# Mutating a nanobody against a transposase family protein

Target, a transposase family protein: MINNVERIKKLKEENYQKIFGIKKNTFDKMLKLLNESYRIEHLRGGHPPKLSVLDRLVIMLSYYRDYRTMENIAFEYGVAKSTICECVKWVENILIKSEEFSLPKKGNLSGTLR

Starting nanobody, numbered sequentially along its chain: QVQLVESGGGLVQPGGRLRLSCAASGFTSPRYQFQWYRQSPGTERELVAAINIRRDKTDYGDSVKGRFTISRDNAKTTVYLEMNSLKPEDTATYYCSATEGFRFYWGRGTQVTVSS

Structure prediction before any mutation:
């Protein structure tokens, strides 16, 4: 099982740009927004998701920066391709609706605050 | 610095066989996954095959399943793609790639051409 919580703990701030194509401050702001959106959607609880909010953000950034296919990401995380597709769409929609970040072309991701 | 160097590409007739190799070096941990992608002109890259760290899980694109086999030799840090029953549709640049933590690496590619 992928453990992105532990991986993030080991990632130095200076490497966020190289790894994700965005600075840590931008990453943290995206994560905060996505966590709030998830919380609102799940106010009544429910089963833990297969992919955490952190996982979903990492997946979306990897898909856009690394020219990876959704099939390959699904193999890495041990989930269905459709789960990855829904994940990327979910993150994209939230970031677009916020109007705080530019939606990049695939392979040229950038994030900015308004 | 991670390097991935593909070899074994070439021209082959339909129904033929090829074996691609990708020599890898420079990883900072033993935890990495290998995959092969391919790309024809005017198309997006597609996943051909993937193999996990332990070699006990593999995945294949639908169009190559049953014809291609991915394997890895951890002692040599090398991943292979055995390609059998090759078709003109398999003509592409084949890229080795690897995943290590958050990092994703690409090789330079090797050309495979299947033609009479």
């Amino acid at each position: 099982m992928i453990n992105n919580v532990e991986r993030i703990k080991k990632l130095k701030e200076e490497n966020y740009q190289k790894i994700f194509g965005i600075k840590k401050n931008t990453f943290d702001k995206m994560l905060k927004l996505l966590n709030e959106s998830y919380r609102i959607e799940h106010l009544r609880g429910g089963h833990p998701p297969k992919l955490s909010v952190l996982d979903r953000l990492v997946i979306m950034l990897s898909y856009y920066r690394d020219y990876r296919t959704m099939e390959n990401i699904a193999f890495e995380y041990g989930v269905a391709k459709s789960t990855i597709c829904e994940c990327v769409k979910w993150v994209e929609n939230i970031l677009i609706k916020s109007e705080e970040f530019s939606l990049p072309k695939k392979g040229n991701l950038s994030g900015t605050l308004r | 610095q991670v390097q991935l160097v593909e070899s074994g590409g070439g021209l082959v007739q339909p129904g033929g066989r090829l074996r691609l190799s990708c020599a890898a070096s420079g990883f900072t941990s033993p935890r990495y996954q290998f995959q092969w992608y391919r790309q024809s002109p005017g198309t997006e890259r597609e996943l051909v095959a993937a193999i996990n760290i332990r070699r006990d899980k593999t995945d294949y694109g639908d169009s190559v399943k049953g014809r291609f086999t991915i394997s890895r030799d951890n002692a040599k840090t090398t991943v292979y793609l055995e390609m059998n029953s090759l078709k003109p549709e398999d003509t592409a640049t084949y890229y080795c790639s690897a995943t290590e933590g958050f990092r994703f690496y690409w090789g330079r590619g090797t050309q495979v051409t299947v033609s009479s």

All structures and binding outcomes here are computational predictions, and none has been measured.

## Mutant 1: F104L

Problem: Would F104L, in the binder's CDR3, disrupt binding?

Solution: Yes, binding is predicted to be severely disrupted. F104 packs against the target's D66 and R68, whereas the mutant cannot be placed reliably. A flat aromatic ring may suit the face of an arginine better than branched leucine does. The starting design remains the parent.

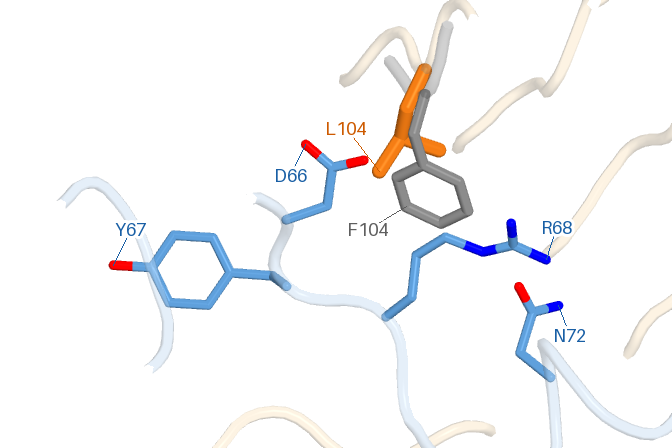
F104L beside the target's D66, Y67, R68 and N72, with the old side chain gray, the new one orange and target residues blue. Each close-up shows one of several predicted models, with close polar atoms joined by dashes; the text counts only contacts that most of the models share.

## Mutant 2: I51P and F102M

Problem: Do I51P in CDR2 and F102M in CDR3 make this binder stickier?

Solution: No, it is modelled as far less sticky. I51 only grazes the target's F75, while F102 fills a largely hydrophobic patch formed by the target's N4, R7, I8, L11, I19, F20 and V58. No dependable pose emerges. Proline could distort the binder's strand, or methionine could fit the patch poorly; the pair cannot tell us which.

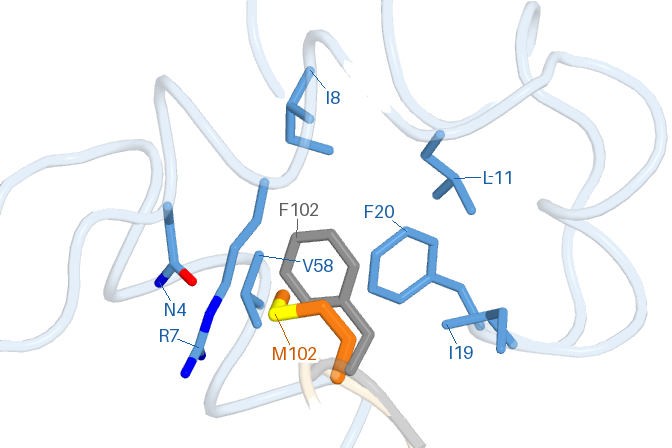
F102M, laid onto the parent's pose, among the target's R7, I8, L11, I19 and F20.

## Mutant 3: T99D and G101Y

Problem: Are T99D and G101Y, both in CDR3, expected to increase affinity?

Solution: No; a large decrease is expected, and the docking becomes uncertain. In the parent, T99 brushes the target's R68 and E76, and G101 brushes its R7 and E76. Aspartate might repel E76, and tyrosine might crowd the space around glycine, but neither is tested alone.

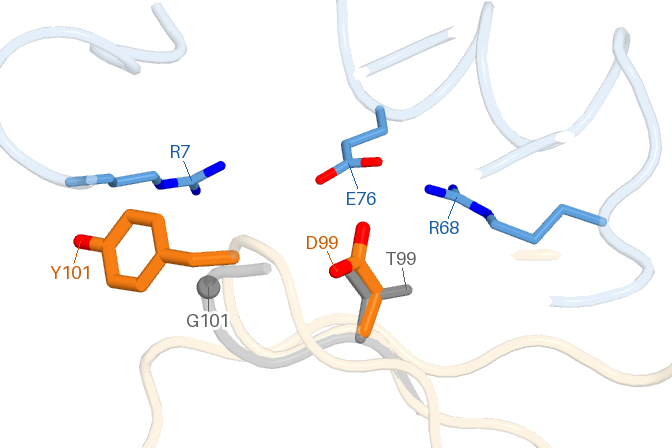
T99D and G101Y, laid onto the parent's pose, near the target's R7, R68 and E76.

## Mutant 4: N52S and R103D

Problem: Would we regret ordering N52S in CDR2 with R103D in CDR3?

Solution: Probably; predicted binding gets much worse. N52 rests on the target's F75 and R103 on its I19, and the mutant has no trustworthy pose. Both replacements are shorter, and one reverses a charge, so either could undermine the packing.

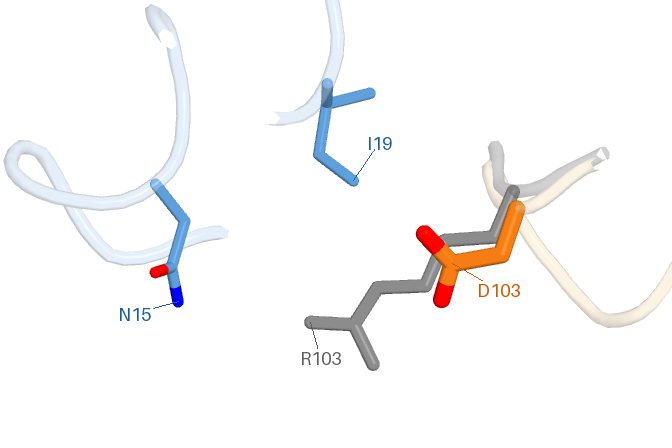
R103D near the target's N15 and I19.

## Mutant 5: R103P

Problem: Does R103P by itself make a better binder?

Solution: No, a far worse one by prediction, with no clear binding arrangement. Arginine's long hydrocarbon stem can lie against the target's I19. Proline lacks that reach and constrains the backbone, which may also disturb the binder's neighbouring F102 and F104.

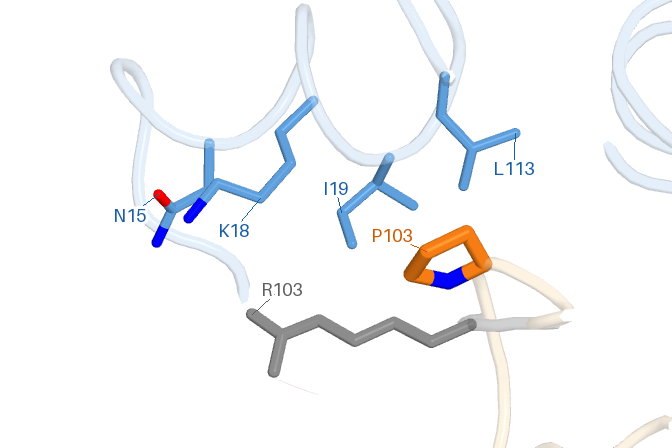
R103P with the target's N15, K18, I19 and L113.

## Mutant 6: Q35K and D59Y

Problem: Sort Q35K in CDR1 with D59Y in CDR2 into one of three bins: stronger binder, weaker binder or no change.

Solution: Much weaker, as computed. Q35 packs on and hydrogen-bonds to the target's N72, while D59 lies against its F75. The mutant's placement is unresolved. Lysine may be a poor substitute for a neutral amide in a close polar contact, though the bulky tyrosine could also be responsible.

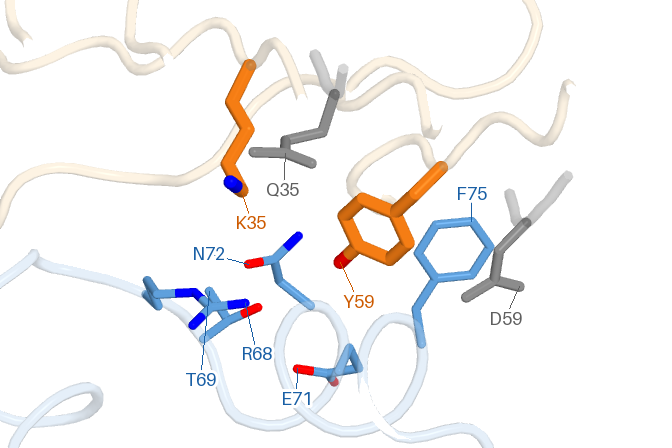
Q35K and D59Y near the target's R68, T69, E71, N72 and F75.

## Mutant 7: I51M

Problem: Would I51M, in CDR2, disrupt binding?

Solution: No, predicted binding looks undisturbed. Methionine, like isoleucine, hardly meets the target's F75, so this exchange of hydrophobic residues probably matters little to the interface. The model also puts the binder's D59 close to the target's E71, two negative charges together. The parent stays.

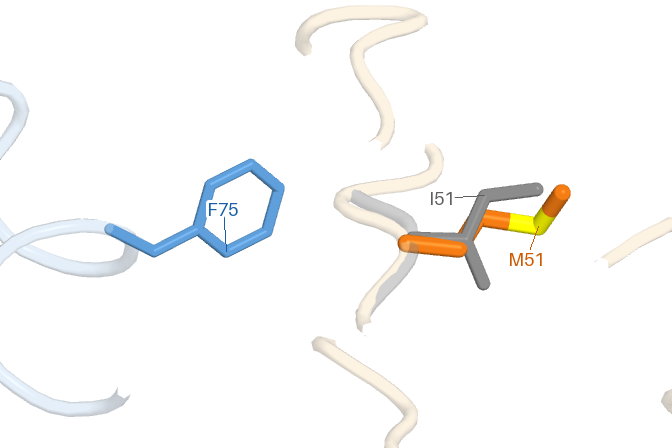
I51M beside the target's F75.

## Mutant 8: F102G and R103K

Problem: Do F102G and R103K, both in CDR3, make this binder stickier?

Solution: No, far less sticky in the prediction, which settles on no reliable pose. Glycine leaves no side chain for the target's hydrophobic patch around I19 and F20, and it loosens the loop. That is a plausible cause, but lysine may also fail to reproduce R103's packing on I19.

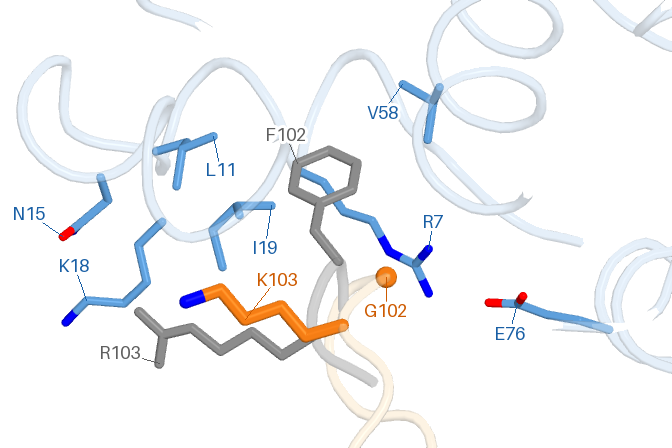
F102G and R103K, laid onto the parent's pose, near the target's R7, L11, I19 and V58.

## Mutant 9: F104M

Problem: Is F104M expected to increase affinity?

Solution: No; a decrease is expected, though a milder one than with F104L. The packing on the target's D66 and R68 gives way to an uncertain pose. Methionine and leucine are both hydrophobic, which suggests that this site rewards the ring's shape as well as its greasiness.

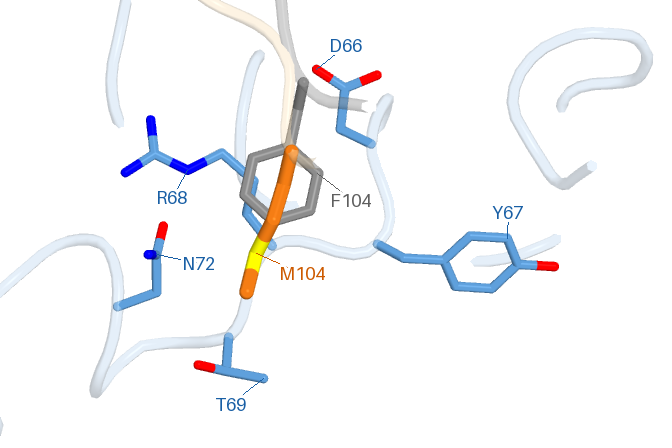
F104M with the target's D66, Y67, R68, T69 and N72.

## Mutant 10: Q33S

Problem: Would we regret ordering Q33S, in CDR1?

Solution: Probably; computed binding falls sharply, and the complex cannot be modelled with confidence. Q33 packs on the target's F75, and serine is presumably too short to reach the ring. Even a polar side chain can supply useful packing.

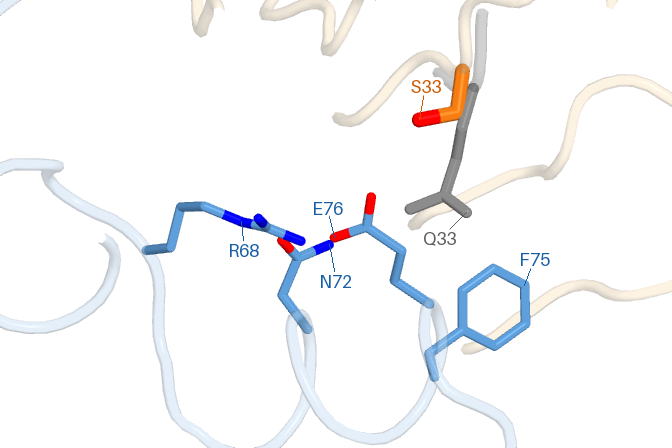
Q33S near the target's R68, N72, F75 and E76.

## Mutant 11: R103A and F104L

Problem: Do R103A and F104L together make a better binder?

Solution: No, the prediction is a worse one, again without a secure pose. Alanine removes the stem that meets the target's I19, and leucine removes the ring against its D66 and R68. The loss is smaller than with F104L alone, which the contacts do not explain.

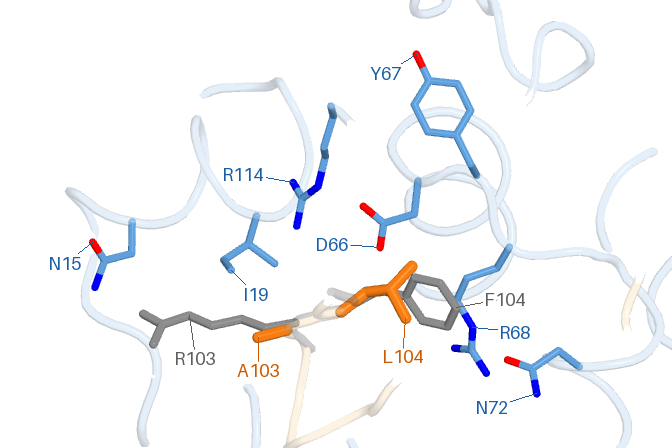
R103A and F104L near the target's I19, D66, Y67 and R68.

## Mutant 12: K57R and F102L

Problem: Sort K57R in CDR2 with F102L in CDR3: stronger binder, weaker binder or no change?

Solution: A stronger binder, as predicted. R57 keeps lysine's packing on the target's F75 and adds a hydrogen bond to its backbone. L102 covers less of the patch than phenylalanine did, touching the target's R7 and F20. The new bond may help, or leucine may seat the loop more comfortably; neither mutation can take sole credit. This mutant becomes the parent.

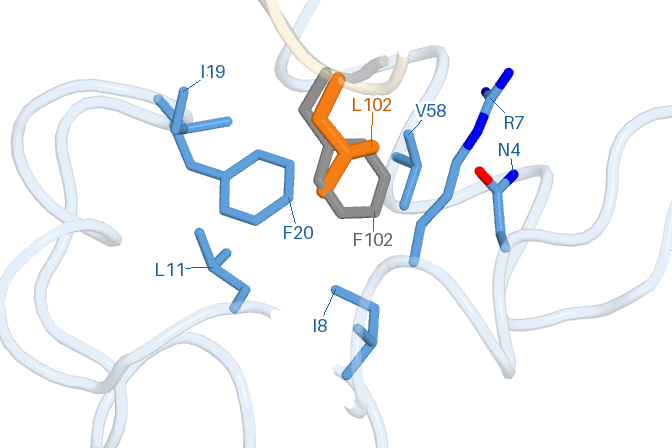
F102L among the target's R7, I8, L11, I19 and F20.

## Mutant 13: D59L

Problem: Would D59L, in CDR2, disrupt binding?

Solution: No, it enhances predicted binding. Both residues pack on the target's F75, but leucine offers the ring a nonpolar surface and removes a negative charge near the target's E71. That likely explains the gain. Tyrosine also removed the charge in mutant 6, but it is bulkier and came with Q35K. D59L is carried forward.

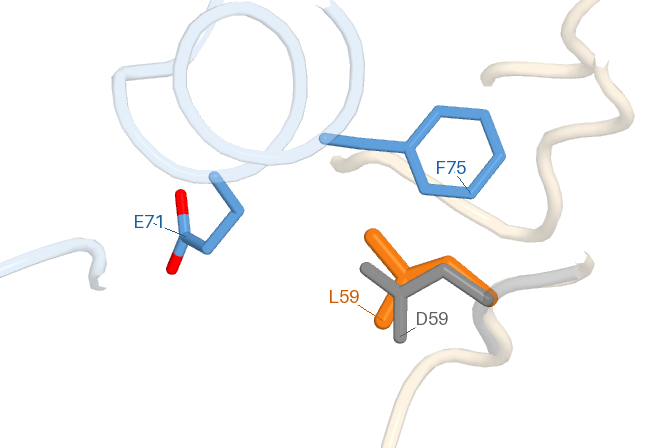
D59L beside the target's E71 and F75.

## Mutant 14: R31P and Y32D

Problem: Do R31P and Y32D, both in CDR1, make this binder stickier?

Solution: Yes, stickier in the model. Neither original residue holds a steady target contact, nor does P31, but D32 forms a salt bridge with the target's R7. Elsewhere, the hydrogen bond to the target's F75 backbone passes from the binder's R57 to its R55, and framework Y95 gains packing on the target's L113. The salt bridge is an attractive explanation, although proline may help by shaping the loop. Both mutations join the parent.

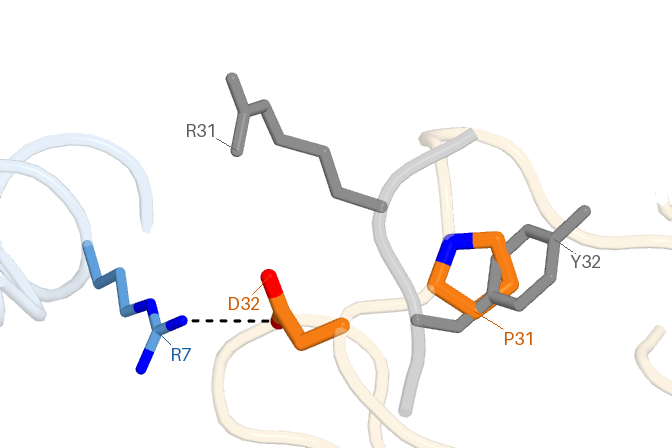
R31P and Y32D with the target's R7.

## Mutant 15: T58D and F104L

Problem: Are T58D in CDR2 and F104L in CDR3 expected to increase affinity?

Solution: No; a decrease is expected. Position 58 only skims the target's F75 either way, and L104 still packs on its D66 and R68. However, the binder loses packing from Y37 to T69 and from L102 to I19, along with W106's hydrogen bond to the D66 backbone. The ring may help position its neighbours, though T58D could contribute to the loss. The parent is retained.

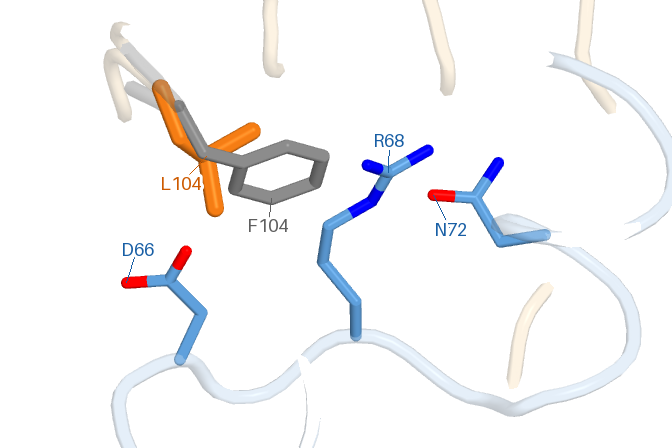
F104L against the target's D66, R68 and N72.

## Mutant 16: F104Y

Problem: Would we regret ordering F104Y?

Solution: Not really; predicted binding is essentially unchanged. Tyrosine keeps the ring against the target's D66 and R68 and adds a hydrogen bond to its N72, while the binder's L102 loses contact with I19. This fits a preference for an aromatic residue here, and shows that an extra hydrogen bond need not bring a net gain. The parent keeps F104.

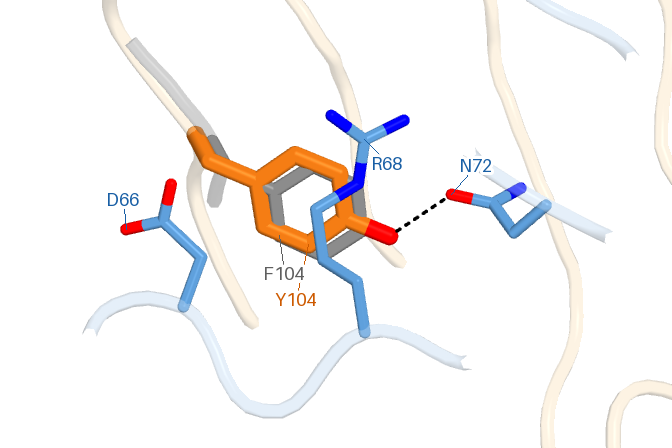
F104Y with the target's D66, R68 and N72.

## Mutant 17: R54Q

Problem: Does R54Q, in CDR2, make a better binder?

Solution: No, it is computed to be about the same. R54 makes only glancing contact with the target's I2, and glutamine makes no lasting contact at all. The binder's Y95 also slips off the target's L113, suggesting that both contacts are peripheral. The mutation is not kept.

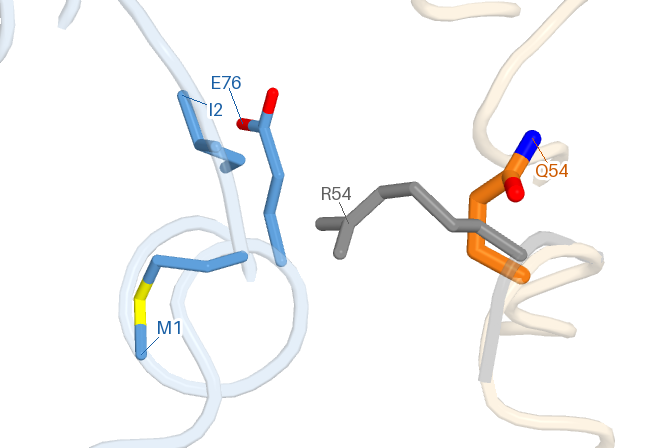
R54Q near the target's M1, I2 and E76.

## Mutant 18: G101D

Problem: Sort G101D, in CDR3: stronger binder, weaker binder or no change?

Solution: No appreciable change is predicted. Where glycine scarcely reaches the target's R7 and E76, aspartate packs on R7 and forms a salt bridge and a backbone hydrogen bond with it. The binder's Y95 loses its packing on L113. Since the parent's D32 already pairs with R7, a second acid may add little. The parent keeps G101.

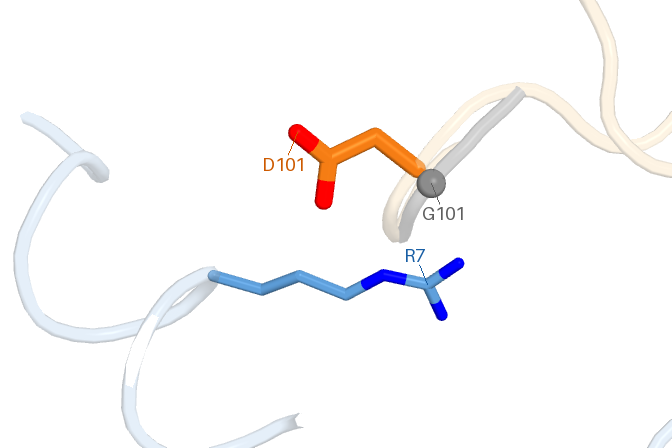
G101D beside the target's R7.

## What this target wants

The best design is mutant 14, carrying R31P, Y32D, K57R, D59L and F102L. It is predicted to bind far better than the start, with a confidently modelled interface.

Final sequence: QVQLVESGGGLVQPGGRLRLSCAASGFTSPPDQFQWYRQSPGTERELVAAINIRRDRTLYGDSVKGRFTISRDNAKTTVYLEMNSLKPEDTATYYCSATEGLRFYWGRGTQVTVSS

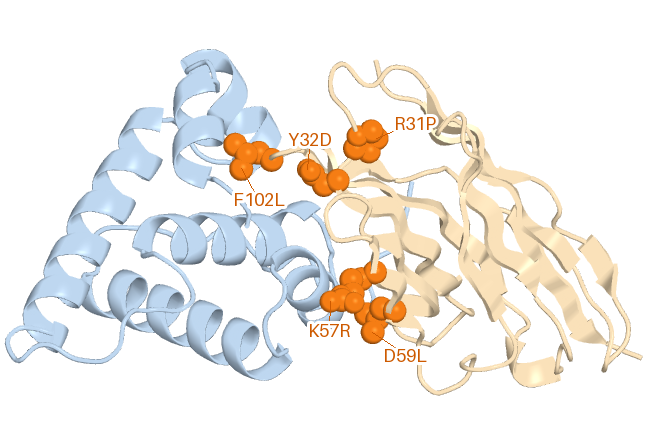
The final complex, with the target pale blue, the binder pale orange and side chains that differ from the start as orange spheres.

The predictions favor surrounding the target's F75 with the binder's Q33, A50, N52, R57 and L59, while R55 hydrogen-bonds to its backbone. Position 33 appears to need glutamine's reach, and position 59, beside the target's E71, does better with leucine than with an acid. The binder's Q35 and Y37 supply neutral hydrogen-bonding partners for the target's N72.

In CDR3, the models favor a hydrophobic side chain at 102, with leucine sufficient against the target's R7, I19 and F20. They also favor arginine at 103 against I19 and an aromatic ring at 104 against D66 and R68, supported by framework W106 on Y67. An acid at binder position 32 can pair with the target's R7, while another at 101 brings no further predicted gain.

The clearest things to avoid are serine at 33, proline at 103, and leucine or methionine at 104. Glycine or methionine at 102 and lysine at 35 also call for caution, although each fares badly only as part of a pair and is never tested alone.